The target is a winged helix-turn-helix domain-containing protein from Eubacteriales, and the sequence shown may be just one domain of it. The site combines its N-terminal strand with nearby helices and loops.

Target: MIMDIERRCVTIRGQIIELTQKEYMILELLMTHQDKVFTKANLYESIWEDRYLGDDNVIKAHMSHLRNKLKKANPKTQYIETVWGLGYRLYKNRS

Starting nanobody: DVQLVESGGGLVQAGGSLRLSCAASGFTFKNAYMYWGRQAPGKGREWVSGIKPSGNSKAYASSVKGRFTISRDNAKNTLYLQMNNLKPEDTALYYCVKATIIIYAEEYTTKRTYYWGQGTQVTVSS

Modelled complex:
């Protein structure tokens, strides 16, 4: 998966992935901070620029759509990891 | 074609002020990380200041912090550097710099490529 930040373009196996503005912003944040675990509050406040009140549905819905689009483009690779009890990060696969 | 055209340099007395401008074209300016760099006579290039695409985050070299202010106008595709309380050691060729950033998820690798303009001369006399 390749992200060109200037063009706001994401490709997997040469295929351009059509992302919504929020999906792109989530992915960009994870990719530019590859070792950081983002809590739901971190993601919400960074992207919506508003106070997080604990409503998980907005983040979960966008994350689900983003993950489904990435999985459709490359079913063999997990790009986004859920870190149990903490949040989300870019998947770091060494195997 | 990426074009970065700096202007606003000149000769100024110590303690004076100058405002540099950079007219940018050939890329999506509002999405680009932008920088000012400089090269003093007989020295290597050094970074002066940087600004994120939104303009909400700015960075400065310690030698200019508190005296220089970076800003951008994304509607005009223009980068600015306000230089106050200028010192003779600020004498340099000042460059507008654009970064291209490509991230490779599987390799955990970020490729940064920098484009430098032609520069504008700033000379500070005592």

All structures and changes in binding described here are predictions, not measurements. Numbering runs sequentially along each chain, without an antibody scheme.

The nanobody's CDR3 lies along the target's strand, making backbone hydrogen bonds to the target's Met1, Met3 and Ile5, while CDR1 meets the target's Glu6 and Arg8. Each candidate edits the nanobody and is compared with the baseline, the best design so far.

## Candidate 1

Tyr104 in CDR3 rests against the target's Ile2. What happens with Y104L, which swaps its ring for a branched chain?

Result: Predicted binding is weaker, and the edit is dropped. The complex cannot be modelled reliably, so the cause is unclear.

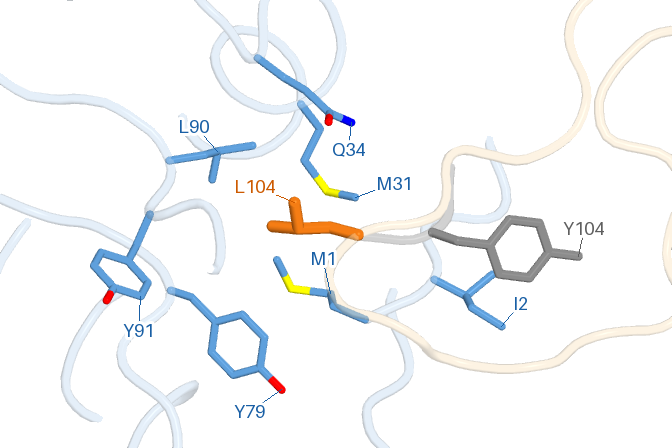
Y104L near the target's Met1 and Ile2, with the old side chain gray, the new one orange and target residues blue. The close-ups each come from a single predicted structure, whose polar contacts are dashed; the text goes by what most predictions agree on, which may be fewer bonds.

## Candidate 2

Tyr33 in CDR1 grazes the target's Ile5, and Ile102 in CDR3 lies against its Asp4. How do Y33V and I102D fare together?

Result: The pair ranks lower and is discarded, with no dependable structure. The new aspartate might repel the target's Asp4, but either edit could be responsible.

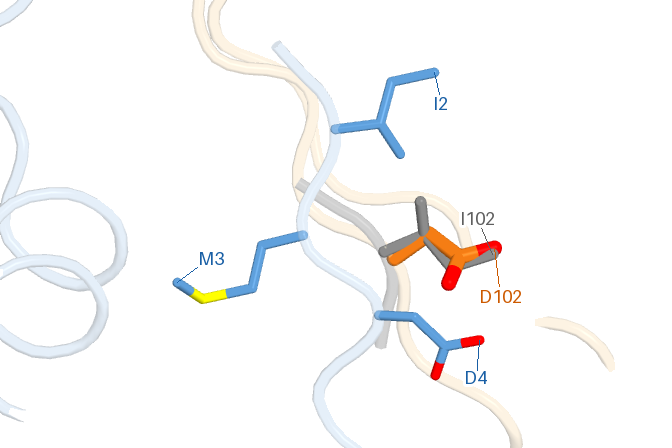
I102D beside the target's Ile2, Met3 and Asp4.

## Candidate 3

In CDR1, Thr28 brushes the target's Glu6, while Asn31 hydrogen-bonds to that residue's backbone and contacts both Glu6 and Arg8. What do T28P and N31Y do?

Result: Predicted affinity increases, and both edits enter the baseline. Tyr31 keeps both target neighbours without the hydrogen bond, Pro28 makes only slight contact, and the binder's Phe27 loosens from Glu6. A ring may suit these long charged side chains, though proline could also help by stiffening the loop.

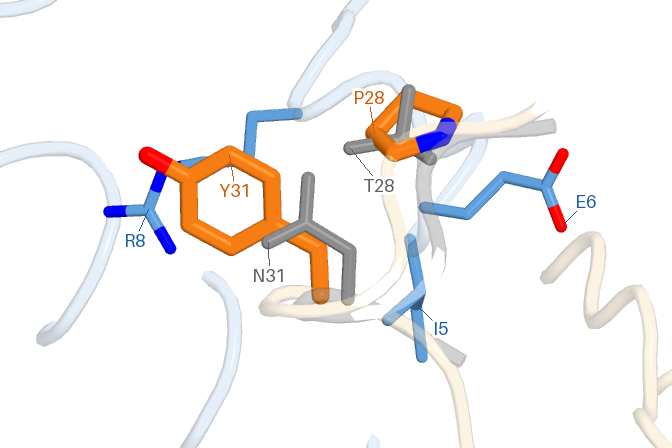
N31Y and T28P near the target's Ile5, Glu6 and Arg8.

## Candidate 4

Phe27 now only skims the target's Glu6. Tyr108 in CDR3 leans on the target's Lys92 and hydrogen-bonds to its Tyr91 backbone. Do F27V and Y108S matter?

Result: The pair is predicted to be harmless, but the baseline stays. Val27 remains peripheral, and Ser108 hydrogen-bonds to the target's Gln34 instead. Neither ring appears essential.

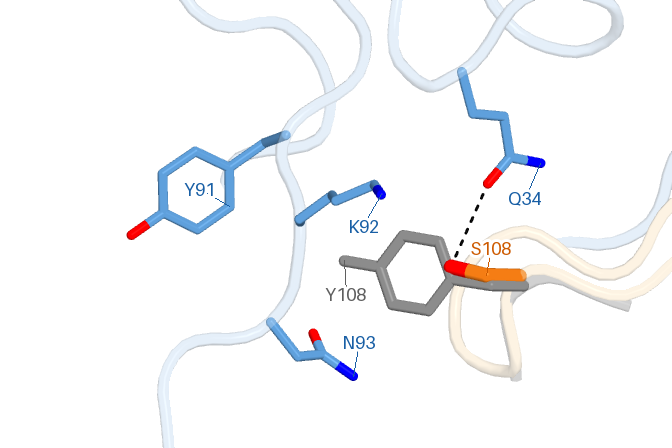
Y108S among the target's Gln34, Tyr91 and Lys92.

## Candidate 5

Lys98 in CDR3 forms a salt bridge with the target's Glu6, and Tyr104 covers its Ile2. What follows from K98R with Y104I?

Result: Predicted affinity is lower, so neither is kept. Both contacts survive, but the binder's Thr100 loses a hydrogen bond to Glu6, while its Pro28 and Glu106 gain packing. Either the broken bond or the missing ring could be the cost.

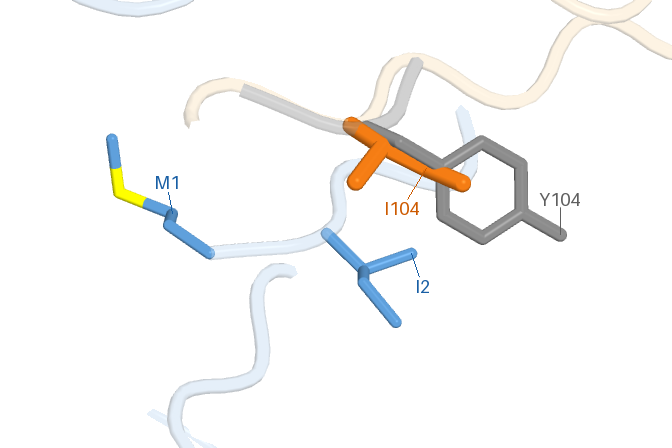
Y104I next to the target's Met1 and Ile2.

## Candidate 6

Tyr31 lies on the target's Glu6 and Arg8. Ile103 in CDR3 pairs with the target's Met3 backbone and touches its Ile5, Met31 and Thr32. How does Y31W with I103V compare?

Result: It ranks about level, leaving the baseline in place. Trp31 retains tyrosine's partners, and Val103 keeps the backbone bond but no longer reaches the target's Thr32. Both edits seem tolerated, although opposing effects could cancel.

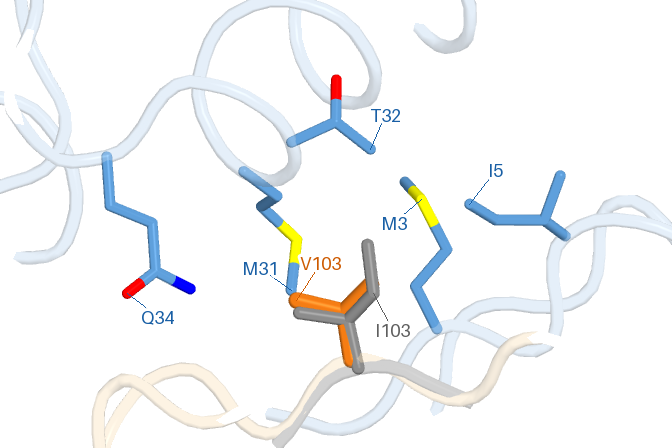
I103V with the target's Met3, Ile5, Met31 and Thr32.

## Candidate 7

Ala99 in CDR3 hardly reaches the target's Glu6, while Tyr108 meets its Tyr91 and Lys92. What comes of A99V and Y108N?

Result: Predicted binding is essentially unchanged, and neither is adopted. Val99 stays marginal and Asn108 just brushes the target's Gln34, again suggesting that tyrosine contributes little here.

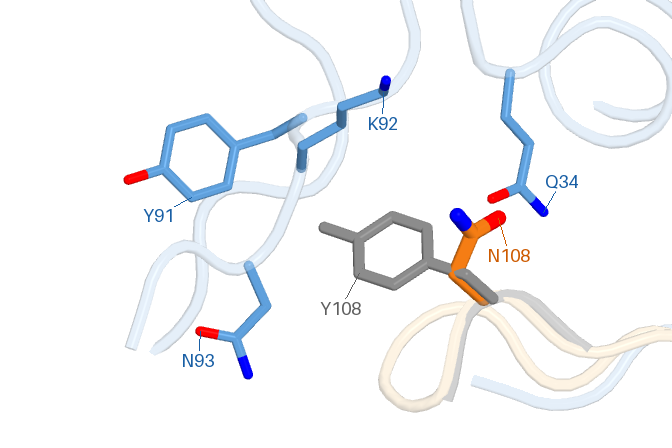
Y108N near the target's Gln34, Tyr91 and Lys92.

## Candidate 8

Y31A trims the ring lying on the target's Glu6 and Arg8 to a methyl group. How does the design respond?

Result: Predicted affinity decreases sharply, and Tyr31 stays. No reliable structure emerges, but alanine is probably too short to cover those side chains.

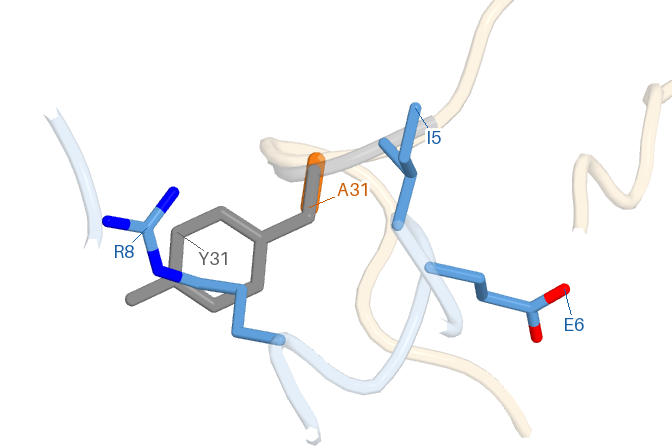
Y31A facing the target's Ile5, Glu6 and Arg8.

## Candidate 9

Y104G removes the side chain that contacts the target's Ile2. What is the effect?

Result: The edit is predicted to be harmful and is set aside. Gly104 has only glancing contact with the target's Met1, Met31 and Gln34. Lost packing and a looser backbone may contribute, though the setback with leucine suggests that tyrosine offers more than hydrophobicity.

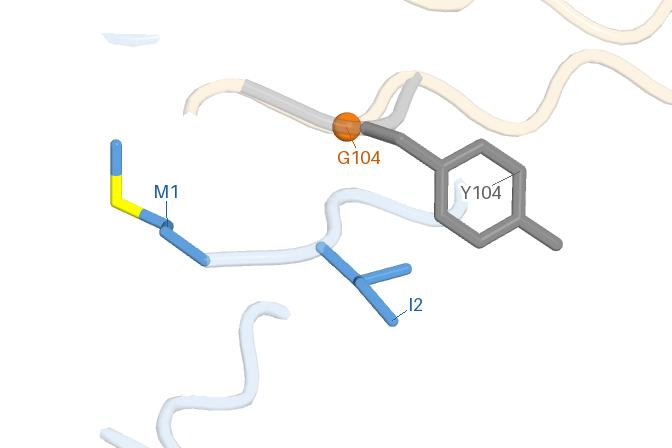
Y104G beside the target's Met1 and Ile2.

## Candidate 10

Can Y31I, with its branched hydrocarbon, stand in for the ring on the target's Glu6 and Arg8?

Result: It ranks far lower and is rejected, with no trustworthy placement on the target. Since tryptophan is tolerated, a broad, flat face seems to count more than hydrophobicity alone.

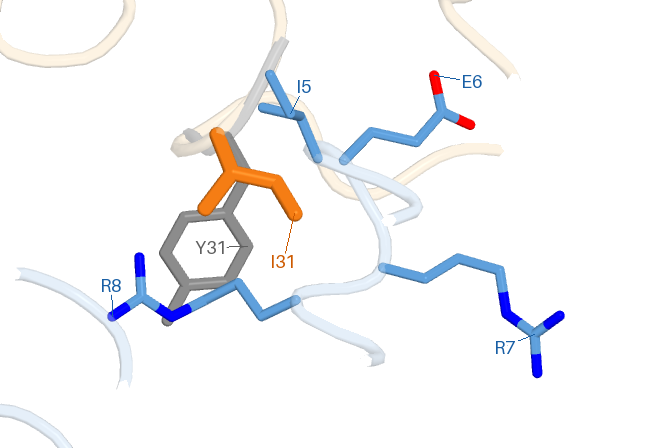
Y31I, laid onto the earlier design's pose, near the target's Glu6, Arg7 and Arg8.

## Candidate 11

In this baseline, Tyr33 contacts the target's Ile5. Glu106 in CDR3 hydrogen-bonds to the target's Met1 backbone and to Tyr79, which it also lies against. What do Y33I and E106Q bring?

Result: Predicted binding is weaker, and both are dropped. The modelled complex is too uncertain to show whether losing the ring or the charge is responsible.

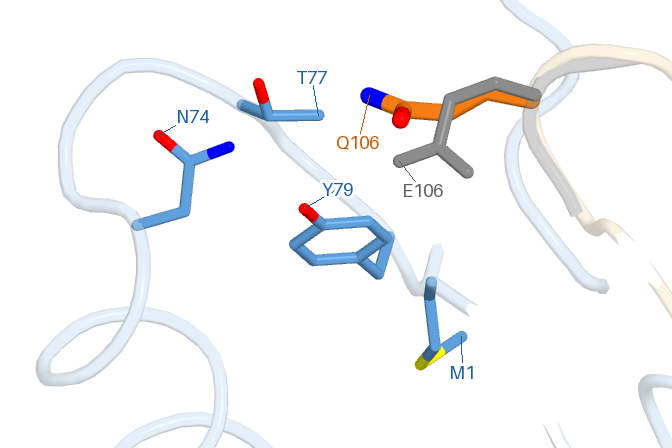
E106Q near the target's Met1, Thr77 and Tyr79.

## Candidate 12

Thr100 in CDR3 hydrogen-bonds to the target's Glu6. What happens when T100Y puts a large ring there?

Result: Predicted affinity is much lower, so threonine remains. No convincing structure is found; tyrosine may be too long to fit beside the paired strands.

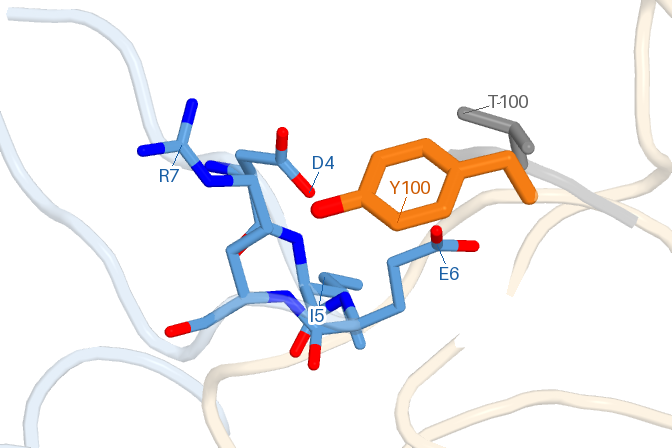
T100Y, laid onto the earlier design's pose, by the target's Asp4, Glu6 and Arg7.

## Candidate 13

Ala105 in CDR3 touches the target's Met1 and bonds with it backbone to backbone. How does the bulkier A105F fare?

Result: Predicted binding is stronger, and A105F joins the baseline. Phe105 keeps alanine's contacts and also reaches the target's Met31, Tyr79, Leu90 and Tyr91. Filling this hydrophobic pocket apparently outweighs the loss of the hydrogen bond from the binder's Glu106 to Tyr79.

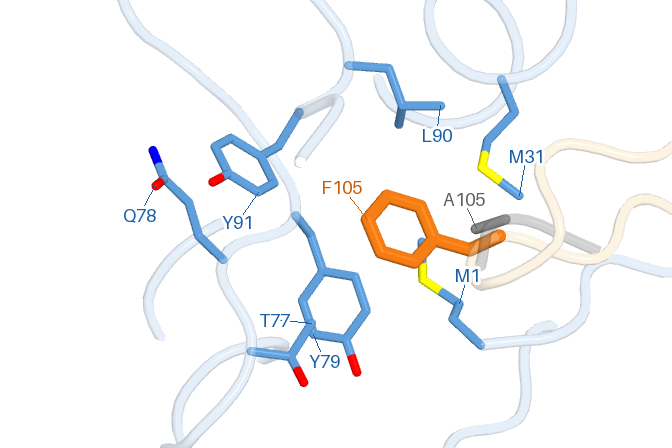
A105F among the target's Met1, Met31, Tyr79, Leu90 and Tyr91.

## Candidate 14

Tyr31 spans the target's acidic Glu6 and basic Arg8. What does a positive charge do here, in Y31R?

Result: Predicted affinity decreases, and the edit is not kept. Arg31 contacts both residues but brings its charge close to the target's Arg8. Repulsion is a likely cost, while arginine's reach and flat tip may explain why the setback is milder than with alanine or isoleucine.

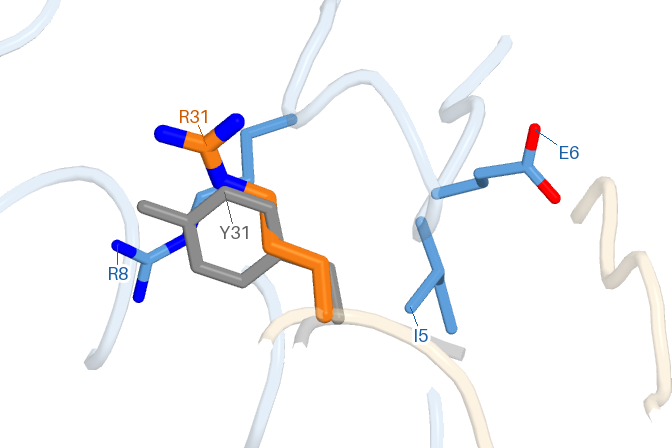
Y31R against the target's Glu6 and Arg8.

## Candidate 15

Tyr108 now hydrogen-bonds to the backbone of the target's Tyr91 and Asn93 and rests on its Lys92. What does Y108A change?

Result: The ranking hardly moves, and the baseline stands. Ala108 only grazes the target's Arg94, and the binder's Phe105 trades contact with Tyr91 for Arg94. Tested alone, the tyrosine appears dispensable despite its hydrogen bonds.

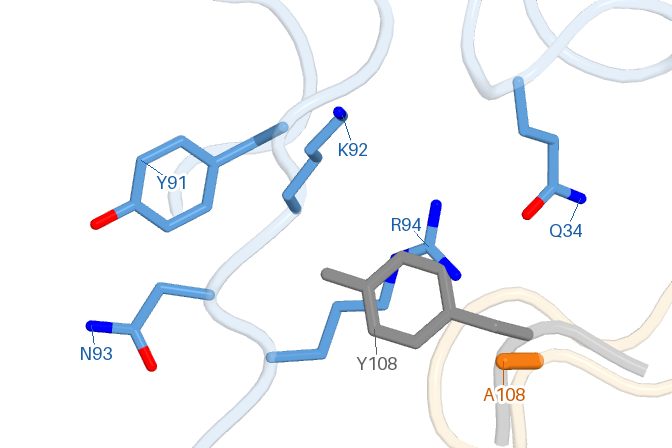
Y108A near the target's Tyr91, Lys92, Asn93 and Arg94.

## Candidate 16

Phe105 occupies the pocket by the target's Met31 and Leu90, and Tyr108 sits on its Lys92. How does F105A with Y108N rank?

Result: It ranks lower and is discarded. Ala105 touches only the target's Met1, Asn108 makes faint contacts, and the binder's Glu106 regains its bond to Tyr79. Earlier candidates point to the emptied pocket as the likelier cause.

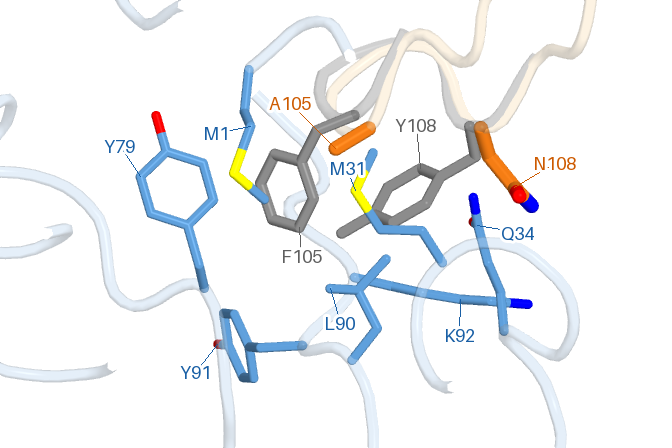
F105A and Y108N with the target's Met1, Met31, Tyr79, Leu90 and Lys92.

## Candidate 17

Ile101 in CDR3 meets the target's Ile5 through both a backbone hydrogen bond and side-chain packing. What about the small, polar I101S?

Result: The edit is predicted to be very harmful, and isoleucine stays. The structure is unreliable, but serine could still make the backbone bond, so lost hydrophobic packing is a plausible cause.

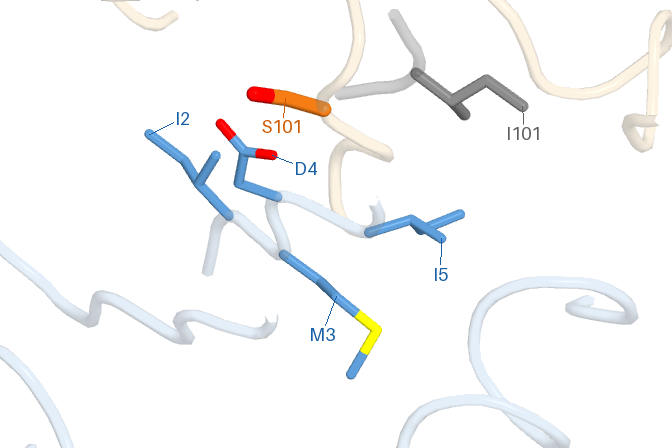
I101S alongside the target's Met3, Asp4 and Ile5.

## Candidate 18

Thr100 bonds to the target's Glu6, and Tyr108 engages its Tyr91, Lys92 and Asn93. What do T100H and Y108H do together?

Result: Predicted affinity is higher, and both are carried forward. His100 hydrogen-bonds to the target's Asp4 and Arg7 and lies against Asp4 and Glu6, while His108 retains only the Lys92 contact. A compact polar ring may fit at 100 where tyrosine does not, although neither edit is tested alone.

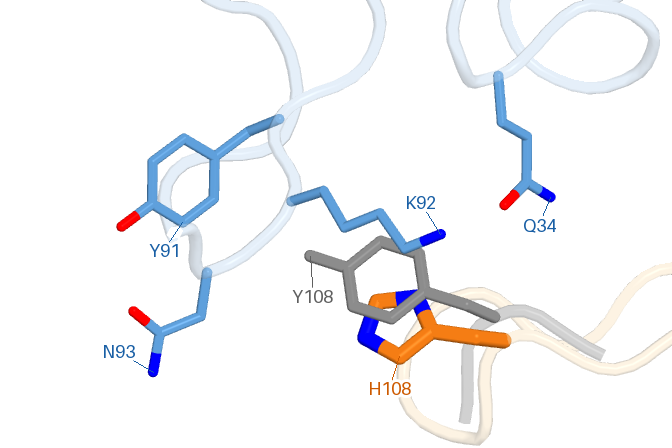
Y108H near the target's Tyr91, Lys92 and Asn93.

## Candidate 19

His100 links the target's Asp4 and Arg7, and Phe105 sits in its hydrophobic pocket. What follows from H100S with F105A?

Result: Predicted binding is weaker, so the baseline holds. Ser100 bonds only to the target's Glu6, and Ala105 reaches only Met1. Hydrogen bonds gained by the binder's Glu106 and His108 evidently do not compensate. Because F105A reverses a favorable edit, serine's own effect is unknown.

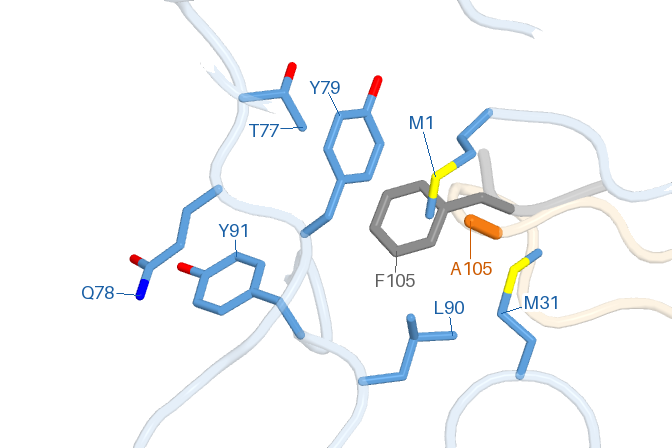
F105A by the target's Met1, Met31, Tyr79, Leu90 and Tyr91.

## The best design

Candidate 18 is the overall best, carrying T28P, N31Y, T100H, A105F and Y108H. It ranks far higher than the start, and its predicted interface is moderately confident.

Final nanobody: DVQLVESGGGLVQAGGSLRLSCAASGFPFKYAYMYWGRQAPGKGREWVSGIKPSGNSKAYASSVKGRFTISRDNAKNTLYLQMNNLKPEDTALYYCVKAHIIIYFEEHTTKRTYYWGQGTQVTVSS

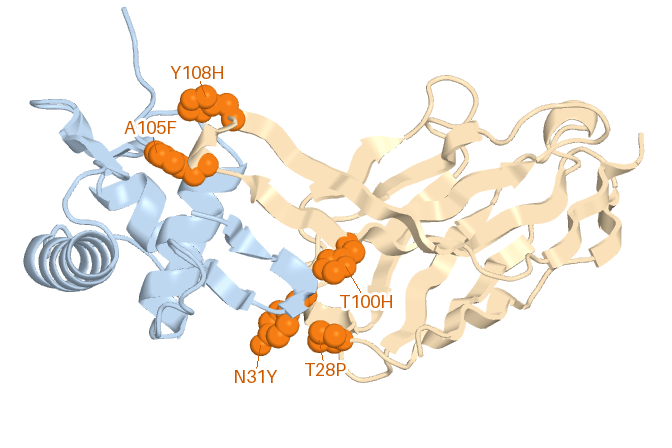
The final complex, with the target pale blue, the binder pale orange and side chains that differ from the start as orange spheres.

## What this target wants

The predictions favor a CDR3 that pairs with the target's N-terminal strand through the backbones of binder positions 101, 103 and 105. They favor hydrophobic side chains there: isoleucine at 101 against the target's Ile5, isoleucine or perhaps valine at 103, and phenylalanine at 105 in the pocket around the target's Met31, Tyr79 and Leu90. Tyrosine at 104, over the target's Ile2, outranks every replacement tried.

For the target's charged patch, the predictions favor an aromatic ring at binder position 31 against Arg8, and probably histidine at 100 to bond with Asp4 and Arg7. The binder's Lys98 supplies a salt bridge to Glu6 that persists in the best design. Position 108 accepts varied side chains, and 27 and 99 appear to tolerate valine.

The predictions argue against alanine, isoleucine or arginine at binder position 31, tyrosine at 100, serine at 101, leucine or glycine at 104, and a return to alanine at 105. Edits at 33, 98, 102 and 106 rank lower only in pairs, so their individual costs remain uncertain.